The binder covered a surface of strands and loops on its target, a C2 domain-containing protein from Opisthokonta. This surface combined a hydrophobic loop, an exposed tyrosine and a stretch of polar and charged side chains. The binder was an 88-residue miniprotein that met it with two helices.

Target sequence: MPNGTLEVIVVEGRDLKDKDLMGQNDAFVEIYIDKKYKQRTTTISNTNNPIWNERFSFNLQKNDETIHFDVYDADLIGRDSIGNCKIKLKHVFDDGKYDEWIKLPSMFGLSSKGQIHIIMNFIPS

Starting binder sequence: GALQRLYQAALRDVRATNREEQANYRAYKRRDEARLRRQGGSRRQRRQARQFLQRQIRGFRQNVQKVFRNDLQNVDRKIRALARRLAQ

Co-folded model of the target and the binder:
């Protein structure tokens, strides 16, 4: 497992599923490799198609294999999950970069809770 | 009244989250500094690793501060919107 820095850009979301009674989402994304050391985007108010363009850096350790993205709708108090996805870091190590739209799968796998656009760059130490 | 109590509860939630995230970045810092002290390598390699760690910690700290400010703004915005609806 290569050591280095992982640069992550959470670019935008698209068609994020909402709750009708509250209007569109106030969406943010939590990003982590290890749950203890999460980073997150700001909340983009009242849109199911948020544009974040927010950059994050993670120190990669020897056995890090997966990066996680948890997408939430911010409530006044607390938050509700919209969806989540994960990406194997092998894809970034092999090519040095990653640039994809990722679907947020539903529990049954037949529909989507929207998509997020993620860009990643691997910088070896 | 009820609106003021809700506002104060929302502020407590944001502040508690901020305290937790500040504790998390401090734990991250302690863990990685300890790892660097145990790690061998040349003087150049150790200096480079320390510089990378400092950038990571600064970014993590800045993210915690950014998120806290954004969360406070979001609470204010939602409370004002609710107050307007209640005044109608």

At the start, binder Leu6, Ala10, Val75 and Ile79 gathered around target Leu76. Helix 1 also reached target Tyr37, while helix 2 ran past target Gln39, Arg40 and Thr42. All structures and changes in binding described here were computed, not measured. Each variant was made from the best design so far, called the template, and compared with it.

## Ala10 to Gly

In helix 1, Ala10 was changed to Gly, and predicted binding stayed about the same. The alanine methyl group had rested against target Leu76 and Ile77, which glycine only grazed. Binder Ala9 now met target Ile77, and binder Asp13 formed a hydrogen bond to the backbone of target Gly78, perhaps compensating. The starting design remained the template.

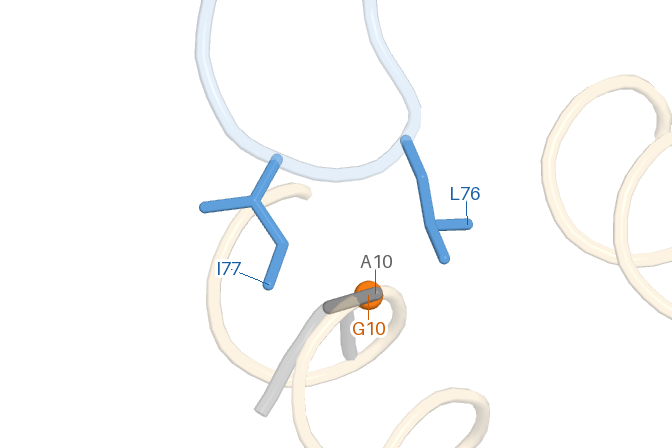
Ala10 to Gly beside target Leu76 and Ile77, with the old side chain in gray, the new residue in orange and target residues in blue. Throughout, dashed lines are the polar contacts of just the one model drawn; the description keeps to bonds found in a majority of the models.

## Arg31 to Tyr

For predicted binding, Arg31 to Tyr was inconsequential. The arginine in helix 1 had lain against target Tyr37, whereas the tyrosine found no lasting partner. Elsewhere, binder Phe60 gained a contact with target Lys38, and binder Gln56 lost one with target Ser57. The arginine's contact appeared dispensable, and the mutation was not kept.

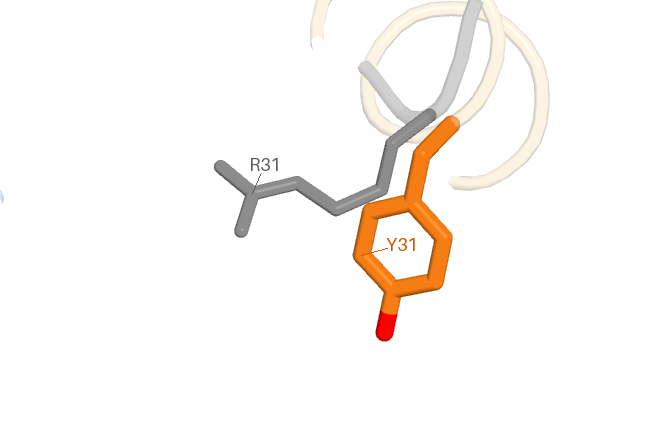
Arg31 to Tyr, with the old binder laid onto the new pose and no target residue near enough to be drawn.

## Leu6 to Val

Predicted affinity for the Leu6 to Val variant stayed level. Although shorter, valine still reached from helix 1 to target Leu76, while binder Ala10 lost touch with target Ile77. Either aliphatic side chain seemed adequate against this hydrophobic loop, and the template kept leucine.

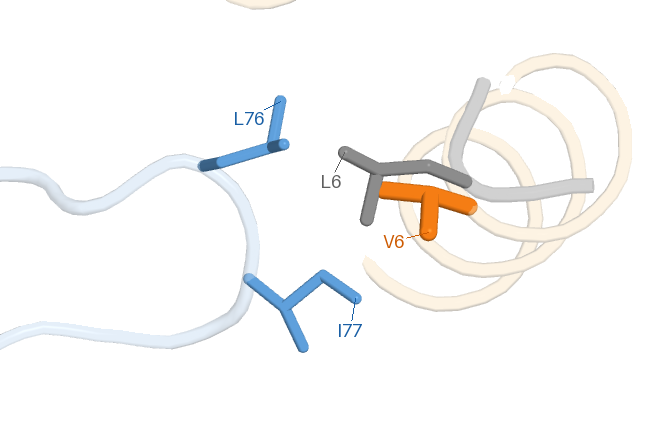
Leu6 to Val beside target Leu76 and Ile77.

## Ala10 to Val and Phe52 to Trp

Carrying Ala10 to Val and Phe52 to Trp, the binder was predicted to bind less well than the template. Valine preserved the contacts with target Leu76 and Ile77. In helix 2, tryptophan reached target Pro2 and Asn59, where phenylalanine had made no consistent contact. These contacts did not explain the decline, and neither enlargement could be blamed individually. Both were discarded.

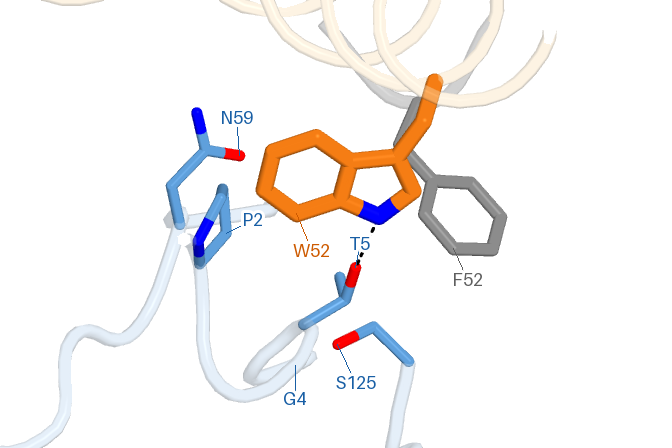
Phe52 to Trp among target residues including Pro2, Thr5 and Asn59.

## Val75 to Met

The Val75 to Met variant was predicted to bind the target better. Valine in helix 2 had packed against target Leu76, yet methionine only brushed it. The new contacts lay elsewhere: binder Asp13 hydrogen-bonded to the backbone of target Gly78, and binder Glu21 formed a salt bridge with target Arg40. Binder Ala10 lost its contact with target Ile77. The longer, more flexible side chain may have acted indirectly, by altering how the helices settled on the surface. This variant became the template.

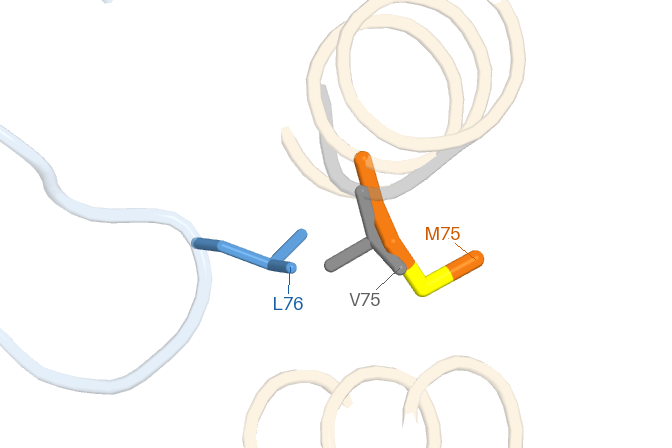
Val75 to Met beside target Leu76.

## Asn74 to Arg

Asn74 in helix 2 was changed to Arg, with no appreciable change in computed binding. Asparagine had hydrogen-bonded to target Ser45. Arginine instead lay against target Thr43, formed a salt bridge with target Asp26 and bonded to the backbone of target Ala74 and Asp75. Binder Lys78, however, lost its own bond to target Ala74, suggesting that two positive side chains were competing for one site. The template was unchanged.

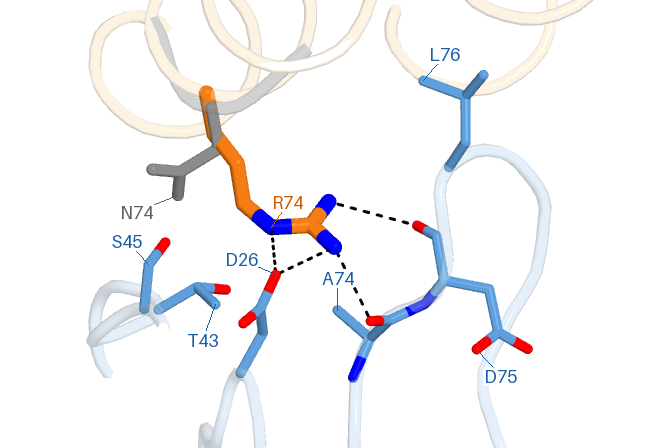
Asn74 to Arg among target residues including Asp26, Thr43, Ala74 and Asp75.

## Ala27 to Phe and Asn74 to Asp

Together, Ala27 to Phe and Asn74 to Asp made little difference to modelled binding. In helix 1, phenylalanine kept alanine's contact with target Tyr37 and added target Lys36. Aspartate gave up the hydrogen bond to target Ser45 and placed a negative charge near target Asp26. Better packing may have offset repulsion, or both effects may have been small. Neither mutation was retained.

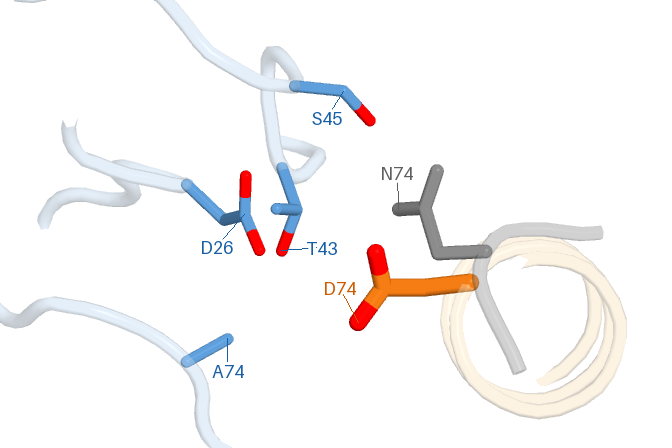
Asn74 to Asp with target Asp26, Thr43, Ser45 and Ala74.

## Asn63 to Glu and Asn70 to Thr

Predicted affinity for the variant with Asn63 to Glu and Asn70 to Thr fell sharply. Both helix 2 asparagines had hydrogen-bonded to the target backbone, at Arg40 and Thr43 respectively. Their replacements still touched target Phe56 and Thr42, but both bonds were gone, and the new glutamate sat near the like charge of target Glu54. Binder Glu21 also lost its salt bridge and lay near target Glu30.

An asparagine amide can both donate and accept hydrogen bonds, which suits an exposed backbone. Lost bonds and charge repulsion were plausible causes, although the share of each mutation was unresolved. The pair was rejected.

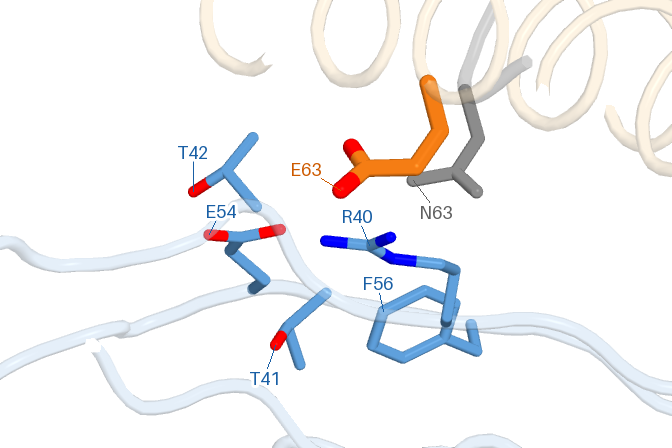
Asn63 to Glu among target residues including Arg40, Glu54 and Phe56.

## Asn24 to His and Tyr28 to Trp

With Asn24 to His and Tyr28 to Trp, the binder improved on the template in predicted binding. The two positions lay one turn apart on helix 1. Asparagine had only skimmed target Lys36, Tyr37 and Lys38, whereas histidine settled against all three. Tryptophan maintained the contact with target Tyr37 but lacked tyrosine's hydrogen bond to the backbone of target Asn59. Binder Gln56 gained a hydrogen bond to target Ser57.

The larger side chains probably covered this loop more fully, though neither could be credited alone. Both joined Met75 in the new template.

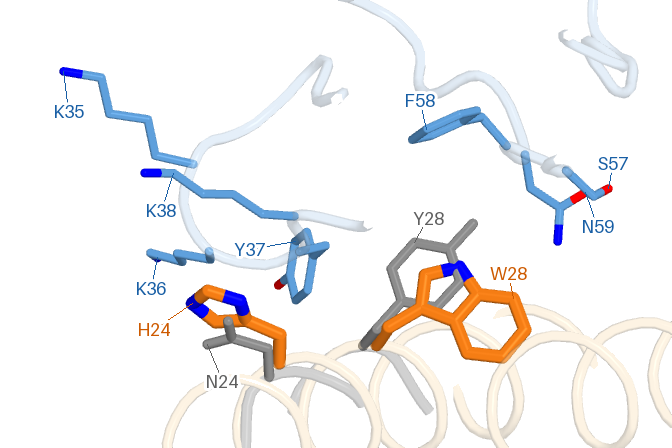
Asn24 to His and Tyr28 to Trp with target residues including Lys36, Tyr37, Lys38 and Asn59.

## Phe60 to His and Val67 to Glu

The variant with Phe60 to His and Val67 to Glu was expected to bind far worse. In helix 2, histidine retained phenylalanine's contact with target Gln39. Valine had touched target Arg40 and Thr42, but glutamate kept only the arginine and formed no salt bridge with it. Binder Glu21 and Asn63 lost their salt bridge and backbone bond, respectively, to that same arginine, and binder Trp28 parted from target Tyr37.

Polar groups are costly to remove from water, and placing them at these hydrophobic positions may have unsettled the wider interface. Both mutations were dropped.

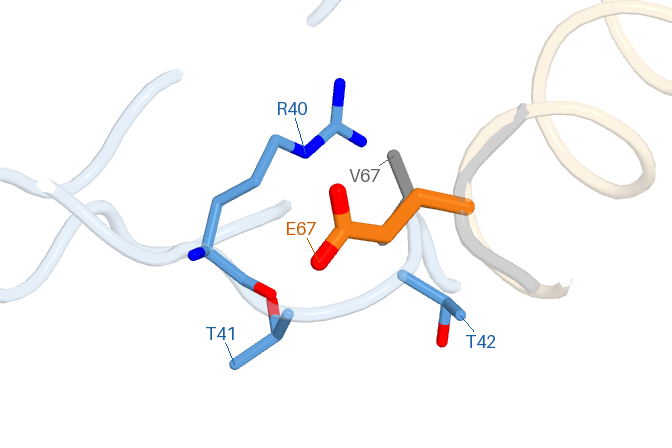
Val67 to Glu beside target Arg40, Thr41 and Thr42.

## Phe52 to Asn and Asn74 to Thr

Helix 2 received Phe52 to Asn and Asn74 to Thr, and the predicted result was essentially no change. In this template, phenylalanine had rested on target Thr5, and asparagine had bonded to target Ser45. Both replacements made only glancing contacts, which suggested that neither original interaction contributed much. The template stood.

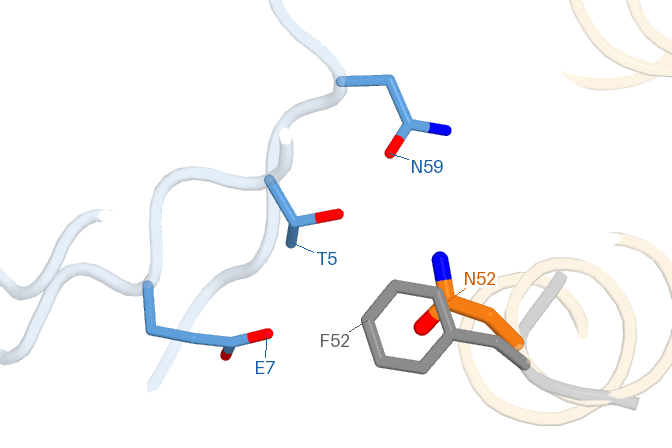
Phe52 to Asn with target Thr5, Glu7 and Asn59.

## Glu21 to Gln and Arg31 to His

For computed binding, the combination of Glu21 to Gln and Arg31 to His was neutral. Glutamine stayed against target Arg40 but could not form the salt bridge. Further along helix 1, histidine kept the contact with target Tyr37 and lost that with target Gln61. The salt bridge appeared to add little, as is common when water competes for the charges. Neither mutation was adopted.

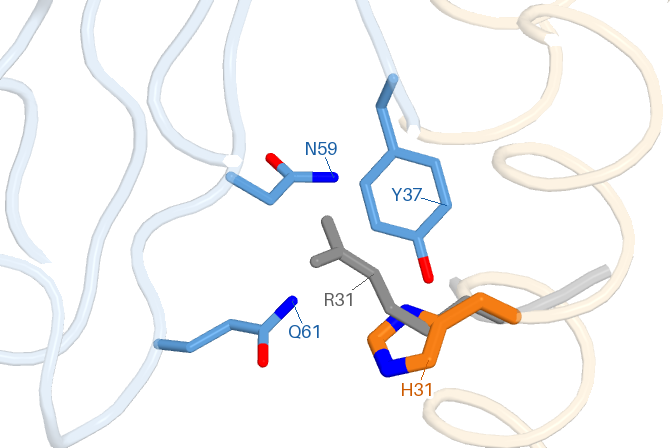
Arg31 to His with target Tyr37, Asn59 and Gln61.

## Arg31 to Leu and Arg35 to Ser

Predicted affinity for the variant with Arg31 to Leu and Arg35 to Ser went down. Leucine preserved the contacts with target Tyr37 and Gln61. One turn further along helix 1, Arg35 had both touched and hydrogen-bonded to target Gln61, whereas the short serine made no stable contact. That loss was the more evident explanation, although neither mutation was tested alone. Both arginines stayed in the template.

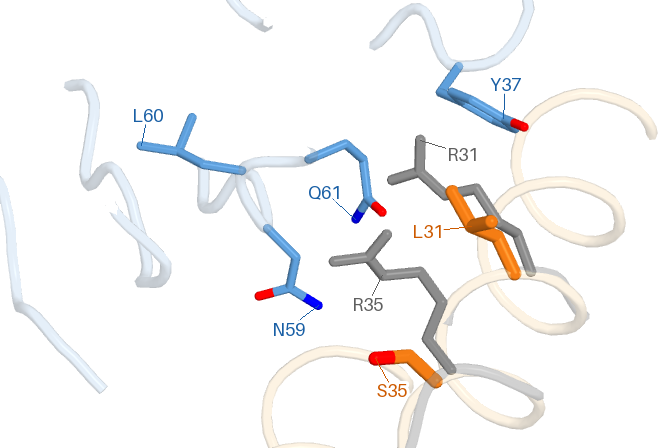
Arg31 to Leu and Arg35 to Ser with target Tyr37, Asn59, Leu60 and Gln61.

## Ala10 to Tyr

Carrying Ala10 to Tyr, the binder was severely impaired in modelled binding. Alanine had fitted against target Leu76, but tyrosine scarcely met it, and the binder shifted on the target. Binder Asp13 lost its hold on target Ile77 and Gly78, and binder Glu21 no longer packed against target Arg40. Since glycine had been tolerated and valine had appeared in a poorer variant, this position probably had room only for a small residue. Alanine was retained.

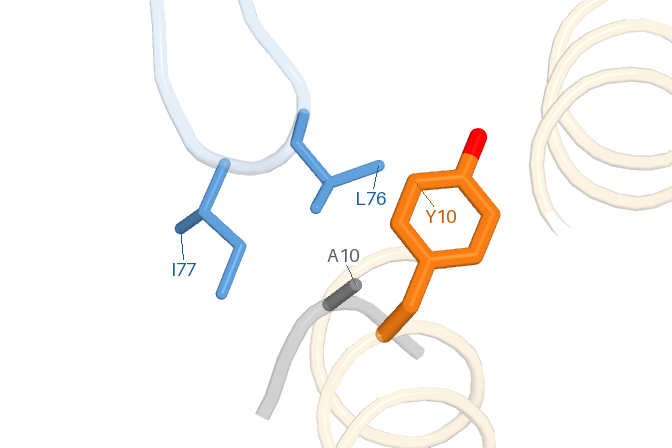
Ala10 to Tyr beside target Leu76 and Ile77.

## Arg77 to Thr

The Arg77 to Thr variant was predicted to bind about as well as the template. Arginine had reached from helix 2 to form a hydrogen bond with target Ser45, while threonine had no persistent partner. A bond made by a long, flexible side chain may barely repay the cost of holding it still. The mutation was not carried forward.

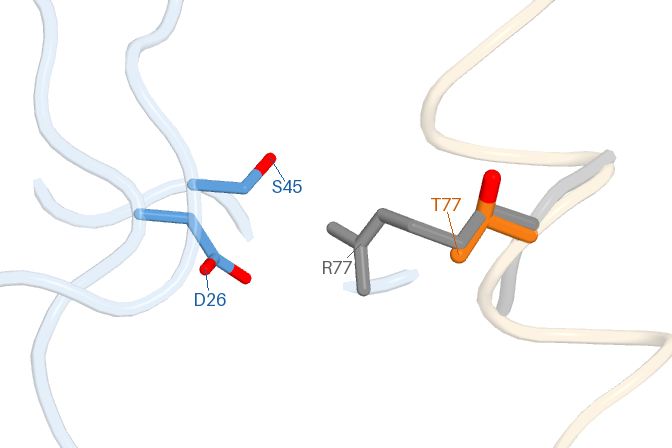
Arg77 to Thr with target Asp26 and Ser45.

## Glu21 to Leu and Arg31 to Lys

Glu21 to Leu and Arg31 to Lys were introduced into helix 1, and computed binding held steady. Leucine lay against target Arg40 without a salt bridge, and lysine touched target Tyr37 but no longer target Gln61. This supported the inference that neither the charge at binder position 21 nor the arginine at position 31 was essential. The template was left as it was.

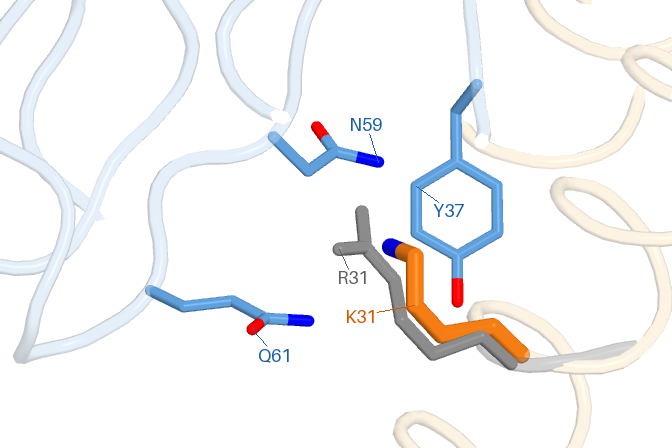
Arg31 to Lys with target Tyr37, Asn59 and Gln61.

## Trp28 to Phe

For predicted binding, Trp28 to Phe was harmful. Both rings reached from helix 1 to target Tyr37. Binder Arg31 lost its contact with target Gln61, while binder Gln56 and Asn63 gained contacts with target Ser57 and Phe56, respectively. These exchanges gave no clear explanation, but the broader indole ring may have covered the site better. Tryptophan was kept.

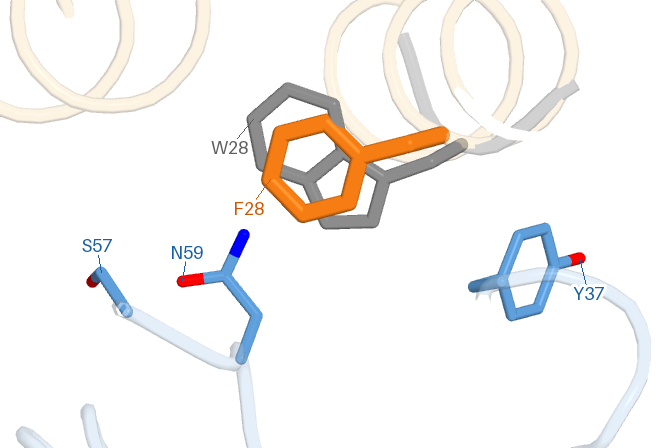
Trp28 to Phe with target Tyr37, Ser57 and Asn59.

## Arg35 to Gln and Phe52 to Gln

Predicted affinity for the variant with Arg35 to Gln and Phe52 to Gln remained about the same. Binder Gln35 preserved the hydrogen bond to target Gln61, whereas binder Gln52 gave up the contact with target Thr5. Set beside the serine variant, this suggested that position 35 needed reach and hydrogen bonding more than positive charge. Neither mutation entered the template.

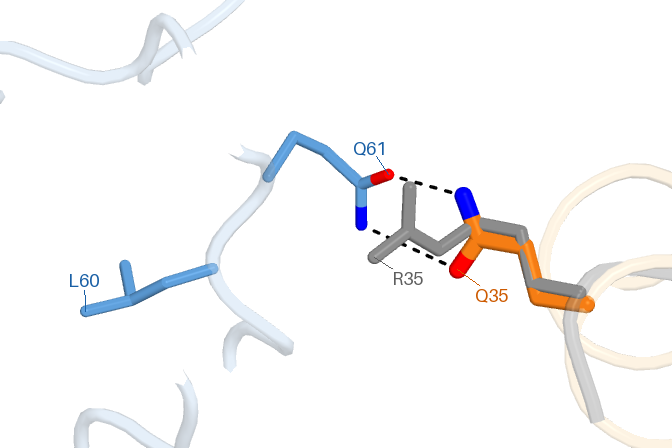
Arg35 to Gln beside target Leu60 and Gln61.

## What the predictions favored

The best design carried Val75 to Met, Asn24 to His and Tyr28 to Trp. It was predicted to bind far better than the starting design, and its interface was modelled with confidence.

Final binder sequence: GALQRLYQAALRDVRATNREEQAHYRAWKRRDEARLRRQGGSRRQRRQARQFLQRQIRGFRQNVQKVFRNDLQNMDRKIRALARRLAQ

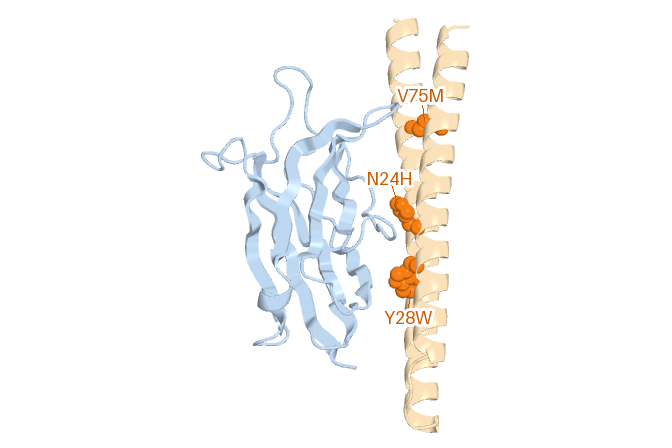
The whole final complex, with the target in pale blue, the binder in pale orange and side chains that differ from the start as orange spheres.

Around target Leu76, the predictions favored aliphatic side chains and a small residue at binder position 10. Leucine or valine served at position 6, and methionine outperformed valine at position 75 despite little direct contact. Around target Tyr37, they favored binder His24 together with Trp28, and apparently a polar side chain at position 35 long enough to bond to target Gln61.

Along target residues 39 to 43, they favored hydrophobic binder Phe60 and Val67, with binder Asn63 and Asn70 bonding to the backbone, although this evidence came from paired mutations. Binder positions 21, 31, 52, 74 and 77 accepted different chemistry with little predicted effect. The changes to avoid were bulk at position 10, phenylalanine at position 28 and, probably, a short side chain at position 35, lost backbone hydrogen bonds or acidic residues at positions 63 and 67.